Designing a minibinder against a HutD family protein

The target was a HutD family protein from an unclassified Pseudoclavibacter, and the sequence used may cover only one domain of it. Its binding site consisted mainly of β-strands and the loops around them, mixing hydrophobic and charged side chains.

Target sequence: MTTSSHVPSQVIFVAERIEVIRFRDLSEVRWRNGTGRTVTLVQSPLDAPIDEVDWRLSIATIDSEATFSDFIGYDRWLMSIGPAGLTLRIDGEQCELAPFESVRFRGDDPVTSRPHGSGERDLNLMVRSGSVHADLRLSTLRPEEHLLLQGGDAQVEIGILVSGTASAASPKGSERVREVIELNDAIVARNDDVGLDAGHTGAVVVVAQLRQAHVDR

Starting binder, 92 residues: DEERRRERRRERRKEMRAARDQMEYLERMMTGKDPDYAELASGNSRRRSGKRDVTFGMDNPGPGAFEDLLRVMYKDAQEQLAALEAEEAAEA

Structure prediction before any mutation:
Amino acid sequence: MTTSSHVPSQVIFVAERIEVIRFRDLSEVRWRNGTGRTVTLVQSPLDAPIDEVDWRLSIATIDSEATFSDFIGYDRWLMSIGPAGLTLRIDGEQCELAPFESVRFRGDDPVTSRPHGSGERDLNLMVRSGSVHADLRLSTLRPEEHLLLQGGDAQVEIGILVSGTASAASPKGSERVREVIELNDAIVARNDDVGLDAGHTGAVVVVAQLRQAHVDR
Amino acid sequence: DEERRRERRRERRKEMRAARDQMEYLERMMTGKDPDYAELASGNSRRRSGKRDVTFGMDNPGPGAFEDLLRVMYKDAQEQLAALEAEEAAEA
């Protein structure tokens, strides 16, 4: 198909874009004492300091026993994404997480973690208490199965490919605009829906849903 | 240079160990005898741990869904390990 180079300048068609956050292009922040490292996948506002975000989604790798930083005024979810899980101590109480189990705690709870295996990883979702509601769920797709991430005025949904193969496309856009999704990439359905199709091996996708809350008063 | 190669080798070996750890966990789960299997196999669980709820929830639980999860993850770990081993051999 030959595209027209003569489209009038006052009539410009913007190709639909799929918001994909490429994990391999993201900066890694190492923790004190070298016990772990964090990669921020996506946050809102995009350019806010970490203590001023409305929400932040990140992947951490924990190499040895570590203590988490305080984030006063936030709620947190932590989901193990493997390989073998984590033992947490939250506010003095032990909590075991198998891969893909998650737990919610306050950002100012004292937390230590001990990885069960080498290179243990977890998804962290941090939301401003009372202002943002959040949910994490796991979507397992058989080969060629479809997942719709729903975005718009009411919510943002973010899919993270944690195993397998997948591609993404806008359900309203051209069928020819597809993005190959790599492991740990995030797909953001912010203002419109985004479709995800599992490859021949299937896919495991963590879906984070975020909604702005309204204070009752 | 040589320092970058040493760093890559060290990181690659950590990645290989992580892939092996994941395969080992998944192999235990696939036997159906690991305590985690009983809790997770339904594809939806909520259990108390201290003052906190620990949750596991699949979007579309059903017959074979948890086994499909394990299979996808195991295959992915195998492929990652194979790729890392090939990279290691190529630099030898």
């Amino acid at each position: 198909m030959t595209t027209s180079s003569h489209v009038p300048s006052q009539v410009i068609f913007v190709a639909e874009r799929i918001e994909v956050i490429r994990f391999r292009d993201l900066s890694e922040v190492r923790w004190r004492n070298g016990t772990g490292r964090t990669v921020t996948l996506v946050q809102s506002p995009l350019d806010a300091p970490i203590d001023e975000v409305d929400w932040r989604l990140s992947i951490a790798t924990i190499d040895s026993e570590a203590t988490f930083s305080d984030f006063i005024g936030y709620d947190r979810w932590l989901m193990s994404i493997g390989p073998a899980g984590l033992t947490l101590r939250i506010d003095g109480e032990q909590c075991e997480l198998a891969p893909f189990e998650s737990v919610r705690f306050r950002g100012d709870d004292p937390v230590t973690s001990r990885p069960h295996g080498s290179g243990e990883r977890d998804l962290n979702l941090m939301v401003r208490s009372g202002s943002v509601h959040a949910d994490l769920r796991l979507s397992t797709l058989r080969p060629e199965e479809h997942l719709l991430l729903q975005g718009g005025d009411a919510q943002v949904e973010i899919g993270i490919l944690v195993s397998g193969t997948a591609s993404a496309a806008s359900p309203k856009g051209s069928e020819r605009v597809r993005e190959v999704i790599e492991l740990n990439d995030a797909i953001v359905a912010r203002n419109d829906d985004v479709g995800l199709d599992a490859g021949h091996t299937g896919a495991v996708v963590v879906v984070a849903q975020l909604r702005q809350a309204h204070v009752d008063r | 240079d040589e320092e970058r190669r040493r760093e890559r080798r060290r990181e690659r070996r950590k990645e290989m160990r992580a892939a092996r750890d994941q395969m080992e966990y998944l192999e235990r789960m696939m036997t159906g005898k690991d305590p985690d299997y009983a809790e997770l196999a339904s594809g939806n669980s909520r259990r108390r741990s201290g003052k906190r709820d620990v949750t596991f929830g699949m979007d579309n639980p059903g017959p074979g869904a948890f086994e499909d999860l394990l299979r996808v993850m195991y295959k992915d770990a195998q492929e990652q390990l194979a790729a890392l081993e090939a990279e290691e051999a190529a630099e030898a």

The binder had three helices and two strands. Its second strand made backbone hydrogen bonds with target S102 and L138, helix 3 lay against target G202 to V204, and helix 1 reached target P83 and P99. All structures and binding effects described here were predicted by computation, not measured. Each trial mutated the working design, meaning the best binder so far, and was compared with it.

Trial 1. E39K with R47Y left predicted binding about the same, and neither was kept. In binder strand 1, R47 had formed a salt bridge with target E101 and a hydrogen bond to the backbone of target E96. Tyrosine preserved the backbone bond and met E101 with a neutral hydrogen bond. Meanwhile K39, in helix 2, formed a salt bridge with E101, which the original glutamate had only grazed. One positive partner may have substituted for another.

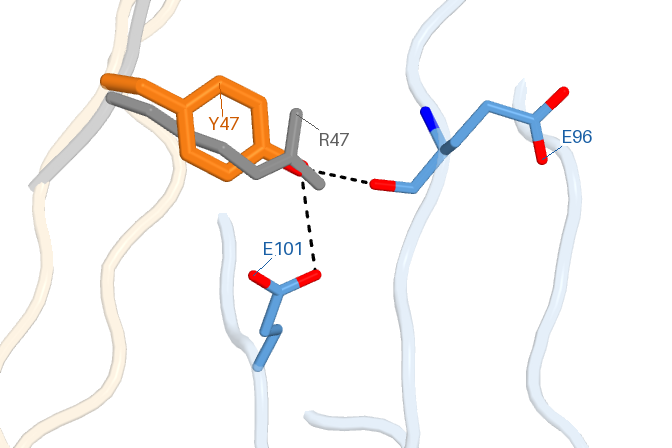
R47Y beside target E96 and E101, with the old side chain gray, the new one orange and target residues blue. Throughout, dashed lines are the polar contacts of just the one model drawn; a bond that most other predictions lack is treated as absent in the text.

Trial 2. F56A ranked far worse and was discarded. In binder strand 2, the phenylalanine ring had rested against target F100 and L138, whereas alanine hardly reached either. Removing the ring probably left a hydrophobic gap in the middle of the interface.

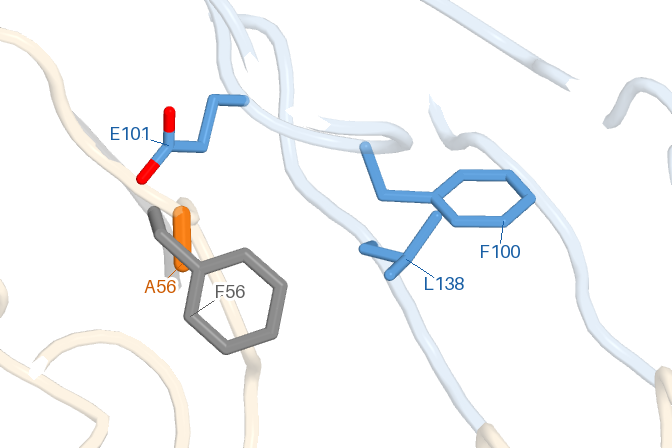
F56A with target F100, E101 and L138.

Trial 3. R47H with V54Y gave a far poorer predicted binder, and both were dropped. Histidine, shorter than arginine and mostly neutral, lost the bonds to target E96 and E101. In strand 2, V54 had fitted against target L97 and E101, but the larger tyrosine lay against target C95 and V103 instead. Binder F56 also lost touch with target L138. Either mutation could have caused the decline.

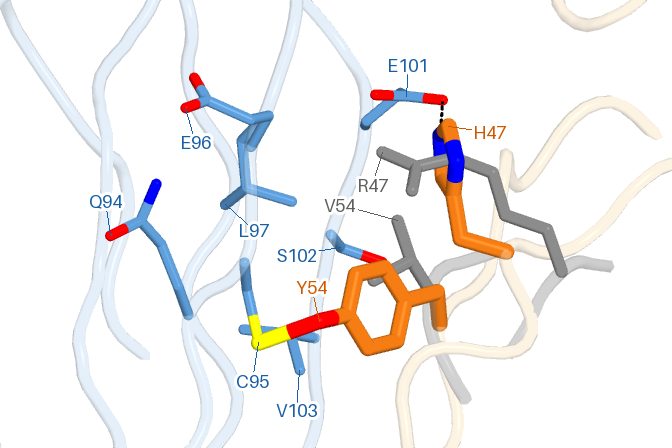
V54Y and R47H with the target stretches Q94 to L97 and E101 to V103.

Trial 4. R47Y alone scored below the working design and was set aside. Tyrosine again hydrogen-bonded to target E101 and the E96 backbone, but it could not form a salt bridge. The comparison with trial 1 suggested that E39K had compensated there, and that E101 favored a positively charged partner.

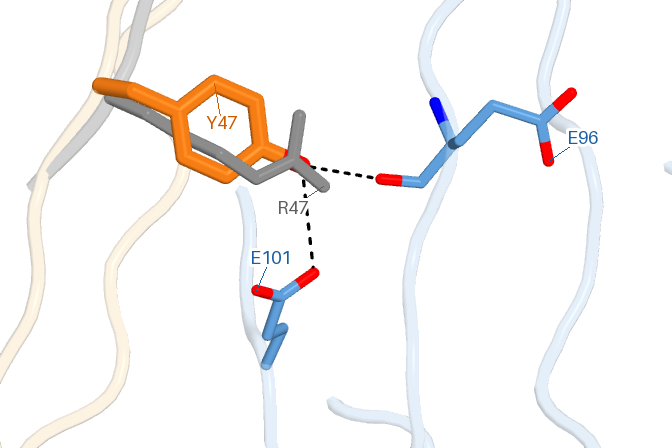
R47Y with target E96 and E101.

Trial 5. R47E with Q80I underperformed in silico and was not retained. Glutamate brought negative charge toward target E96 and E101 and held no lasting contact. Binder R46 took over the salt bridge to E101, yet the design still fell short. In helix 3, isoleucine lost the faint contact of Q80 with target L183. Charge repulsion was a plausible cause, although the mutations were not separated.

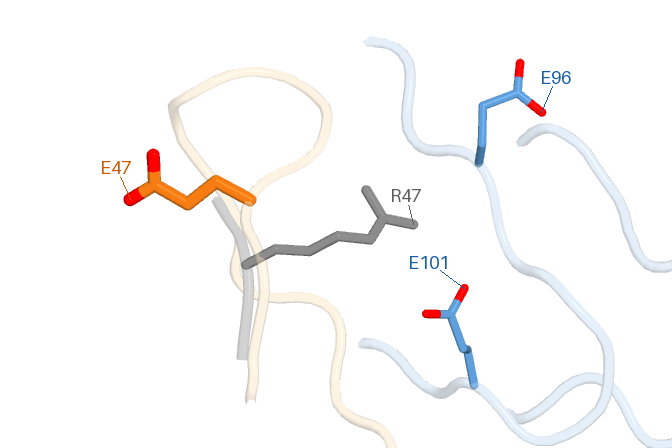
R47E with target E96 and E101.

Trial 6. D21N weakened predicted binding, so aspartate stayed. In binder helix 1, D21 had leaned on target P83 and hydrogen-bonded to the backbone of target S118. Asparagine maintained neither interaction despite its similar size. A charged carboxylate is generally a stronger hydrogen-bond acceptor than an amide, which may explain the difference.

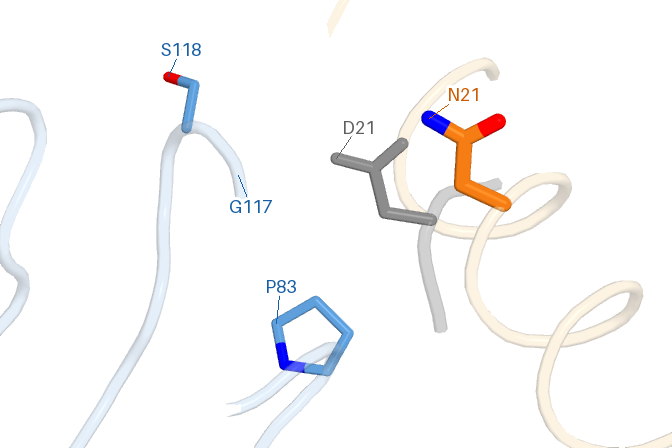
D21N with target P83, G117 and S118.

Trial 7. V72I with Q80R ranked better, and both entered the working design. In binder helix 3, isoleucine covered the same target residues as valine, G202, A203 and V204, and its extra carbon may have filled the space more snugly. R80, like the glutamine before it, only brushed target L183. With the contacts essentially unchanged, neither mutation could be given the credit.

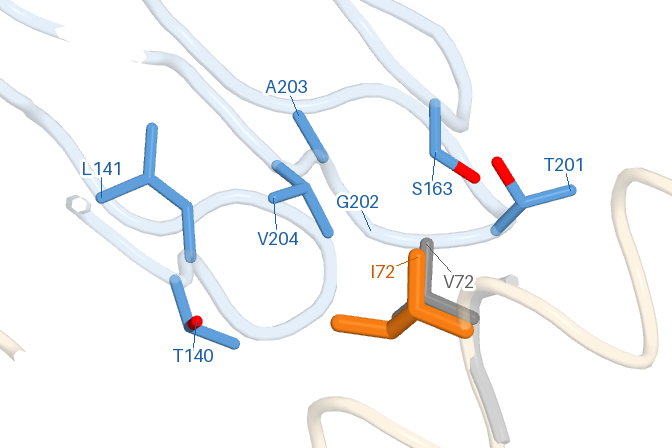
V72I with target L141, S163 and T201 to V204.

Trial 8. G57R strengthened predicted binding and was carried forward. Glycine in binder strand 2 had offered only a backbone hydrogen bond to target L138. Arginine preserved that bond and added a salt bridge to target D135. The gain probably came from reaching an unused acidic residue without disturbing the strand pairing.

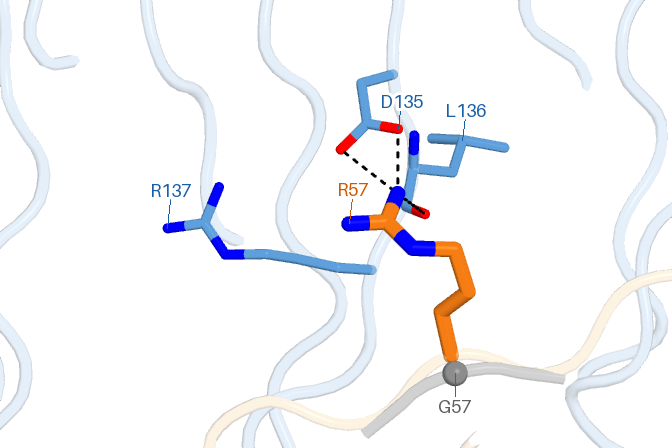
G57R with target D135, L136 and R137.

Trial 9. K75R made no clear difference to the ranking, and lysine stayed. In binder helix 3, arginine lay more fully against target T201, which lysine had only skimmed. The charge was the same and no salt bridge formed, so the closer contact apparently added little.

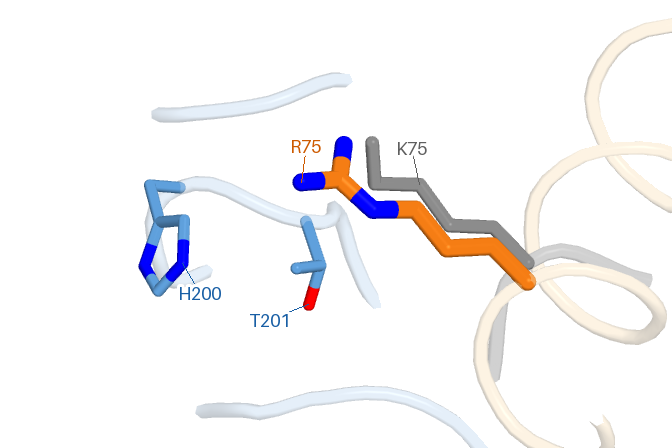
K75R with target H200 and T201.

Trial 10. E11L with F56M scored far below the working design, and both were rejected. Binder position 11, in helix 1, had no persistent target contact on either side of this comparison. Methionine at position 56 touched target F100 and E101 but lost L138. Alongside F56A, this pointed to a need for a broad ring spanning F100 and L138, although E11L could have contributed.

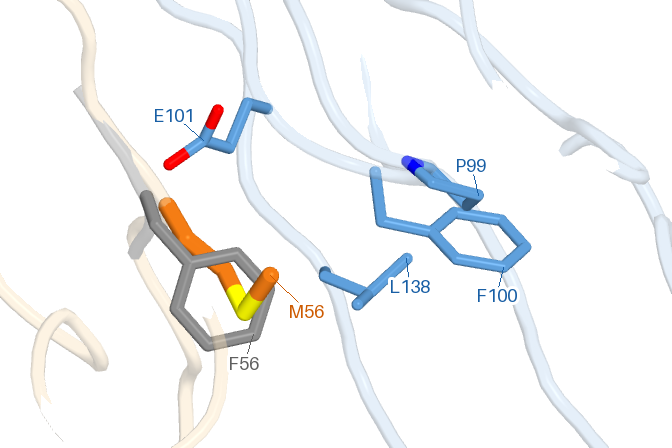
F56M with target P99, F100, E101 and L138.

Trial 11. With R47T and M58S, predicted binding was much weaker, and neither was adopted. The short threonine lost the bonds to target E96 and E101, and the design suffered even though binder R48 picked up a salt bridge to E101. In the loop after strand 2, M58 had lightly touched target L138 and T140, while serine grazed only L138. Losing R47 fitted the earlier pattern, but the share due to M58S was unknown.

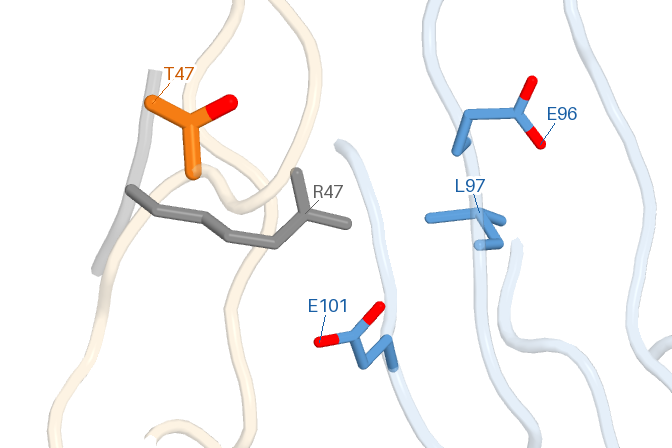
R47T with target E96, L97 and E101.

Trial 12. K51G ranked about level with the working design, which stayed as it was. In the loop between the binder strands, K51 had lain against target E93 and bonded to it through the backbone. Glycine gave up these contacts, while binder G50 gained a backbone hydrogen bond with target Q94. That exchange may have offset the loss.

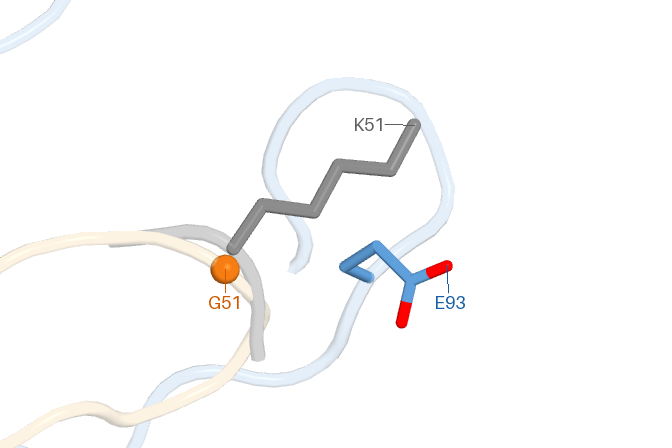
K51G with target E93.

Trial 13. Y25M with I72Y produced a poorer predicted binder and was abandoned. In helix 1, methionine lost the contact that Y25 had made with target P99. Y72 still covered target G202 to V204 and added a hydrogen bond to the backbone of target L141, but binder D21, L40 and D59 each lost an interaction. The missing ring at position 25 or the added bulk at 72 could have been responsible.

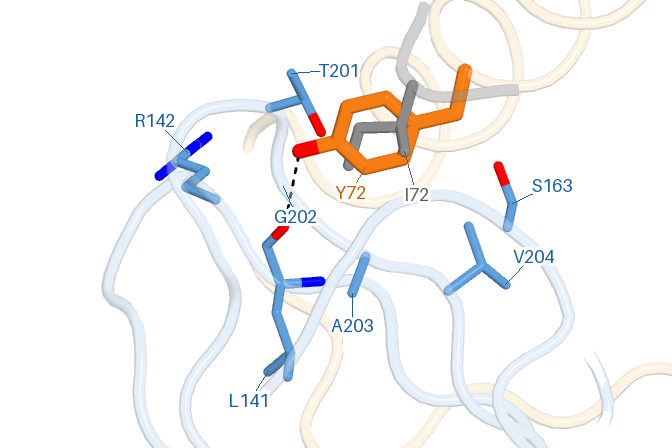
I72Y with target L141, R142, S163 and T201 to V204.

Trial 14. A19L with L26A outperformed the working design in silico, and both were kept. Neither position, both in binder helix 1, engaged the target before or after. Elsewhere, binder F56 gained contact with target E101, L69 with target F100, and E79 hydrogen-bonded to target H200. A shift in the binder's own packing was possible, but the contacts did not establish a cause.

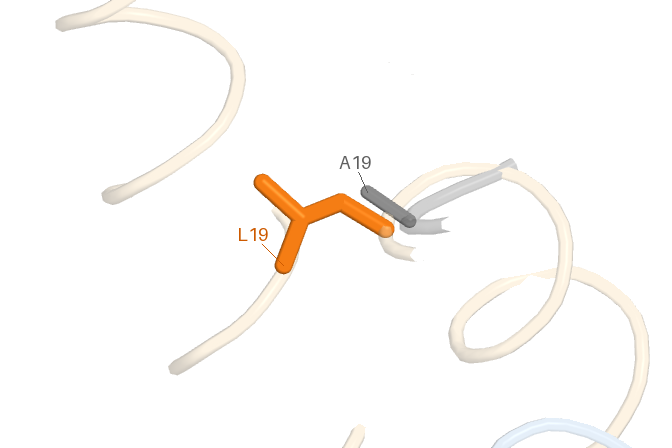
A19L, with no target residue near enough to be drawn.

Trial 15. D36A with E79K scored about the same and was not taken up. Binder position 36, in helix 2, stayed clear of the target with either residue. In helix 3, lysine lost the hydrogen bond and close contact that E79 had made with target H200. That bond therefore seemed dispensable, unless D36A masked its loss.

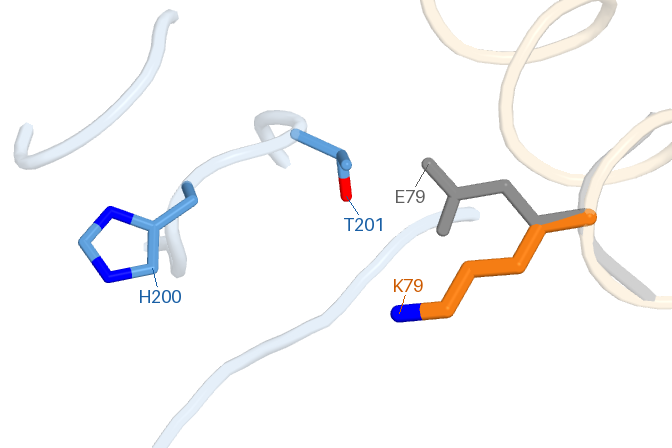
E79K with target H200 and T201.

Trial 16. L40F with S49P ranked worse, and both were discarded. In helix 2, phenylalanine retained leucine's contact with target E101 and also reached target A98. In strand 1, S49 had sat against target C95, whereas proline only skirted E93 to C95. Proline lacks a backbone NH and often distorts strands, making it a reasonable but unproven suspect.

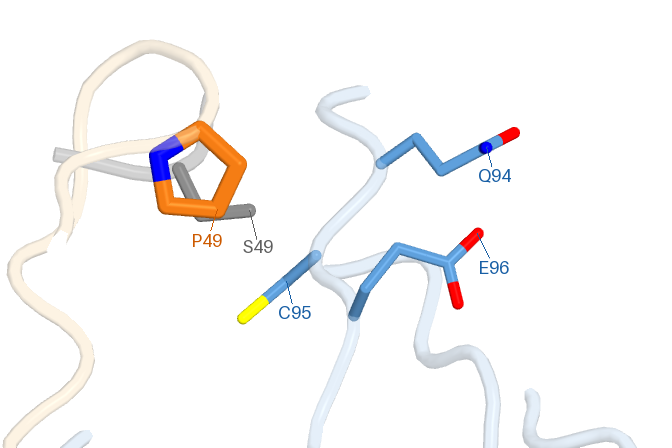
S49P with target Q94, C95 and E96.

Trial 17. After E7D and R52Q, predicted binding was essentially unchanged, so the working design stood. In helix 1, the shorter aspartate lost the salt bridge between E7 and target R30. In strand 2, glutamine kept the contacts of R52 with target I90 and V103 but lost target F105 and the salt bridge to target D109. These salt bridges apparently mattered little, perhaps because water competed for the charges.

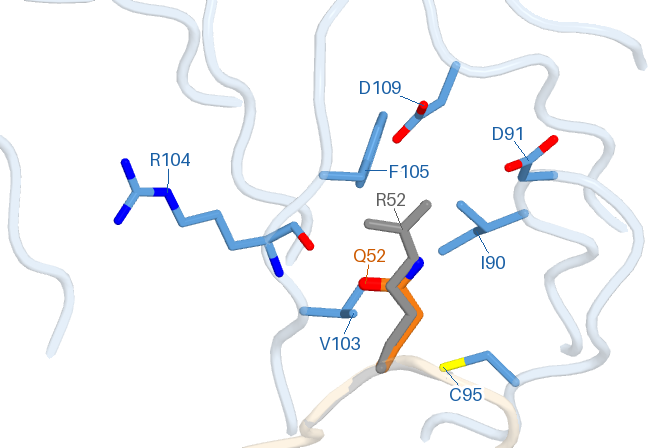
R52Q with target I90, V103, F105 and D109.

Trial 18. K14H with M58F scored below the working design and was dropped. In helix 1, histidine removed a positive charge close to target R37 and grazed target S118. F58 pressed against target L138 and T140 more fully than methionine had. Both changes looked favorable locally, but binder L69 lost contact with L138, so the new ring may have crowded out an existing interaction.

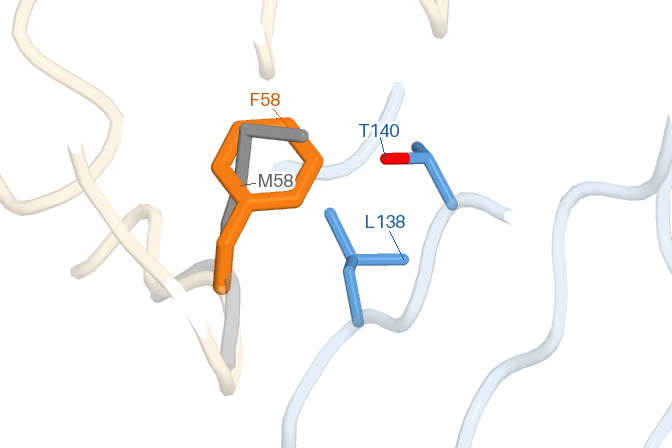
M58F with target L138 and T140.

The best design overall came from trial 14 and carried A19L, L26A, G57R, V72I and Q80R. It ranked far better than the starting binder, and its interface was predicted with confidence.

Final binder: DEERRRERRRERRKEMRALRDQMEYAERMMTGKDPDYAELASGNSRRRSGKRDVTFRMDNPGPGAFEDLLRIMYKDAQERLAALEAEEAAEA

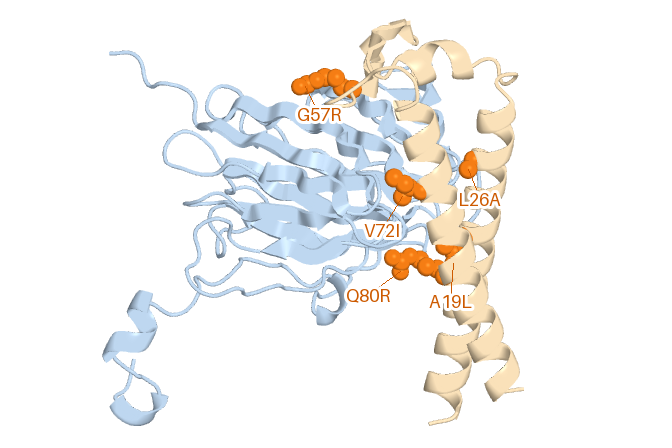
The final complex, with the target pale blue, the binder pale orange and side chains that differ from the start shown as orange spheres.

The predictions favored a binder whose second strand bonded to the target backbone at S102 and L138, with a large aromatic side chain, F56, spanning target F100 and L138. They favored arginine at binder position 47 for target E96 and E101, arginine at 57 for target D135, and aspartate at 21 for target P83 and S118. Less certainly, they favored compact aliphatic residues at 54 and 72, facing target L97 and G202 to V204, and a ring at 25 over target P99. Binder D59 and D68 paired with target R137 and R142 but were never varied.

The changes to avoid, according to the predictions, were shrinking F56, replacing R47 without compensation and neutralizing D21. Proline at binder position 49 and large rings at 54, 58 or 72 were also suspect, though tested only alongside other mutations. The contacts of binder E7, K51 and E79, and the R52 salt bridge, appeared easier to give up.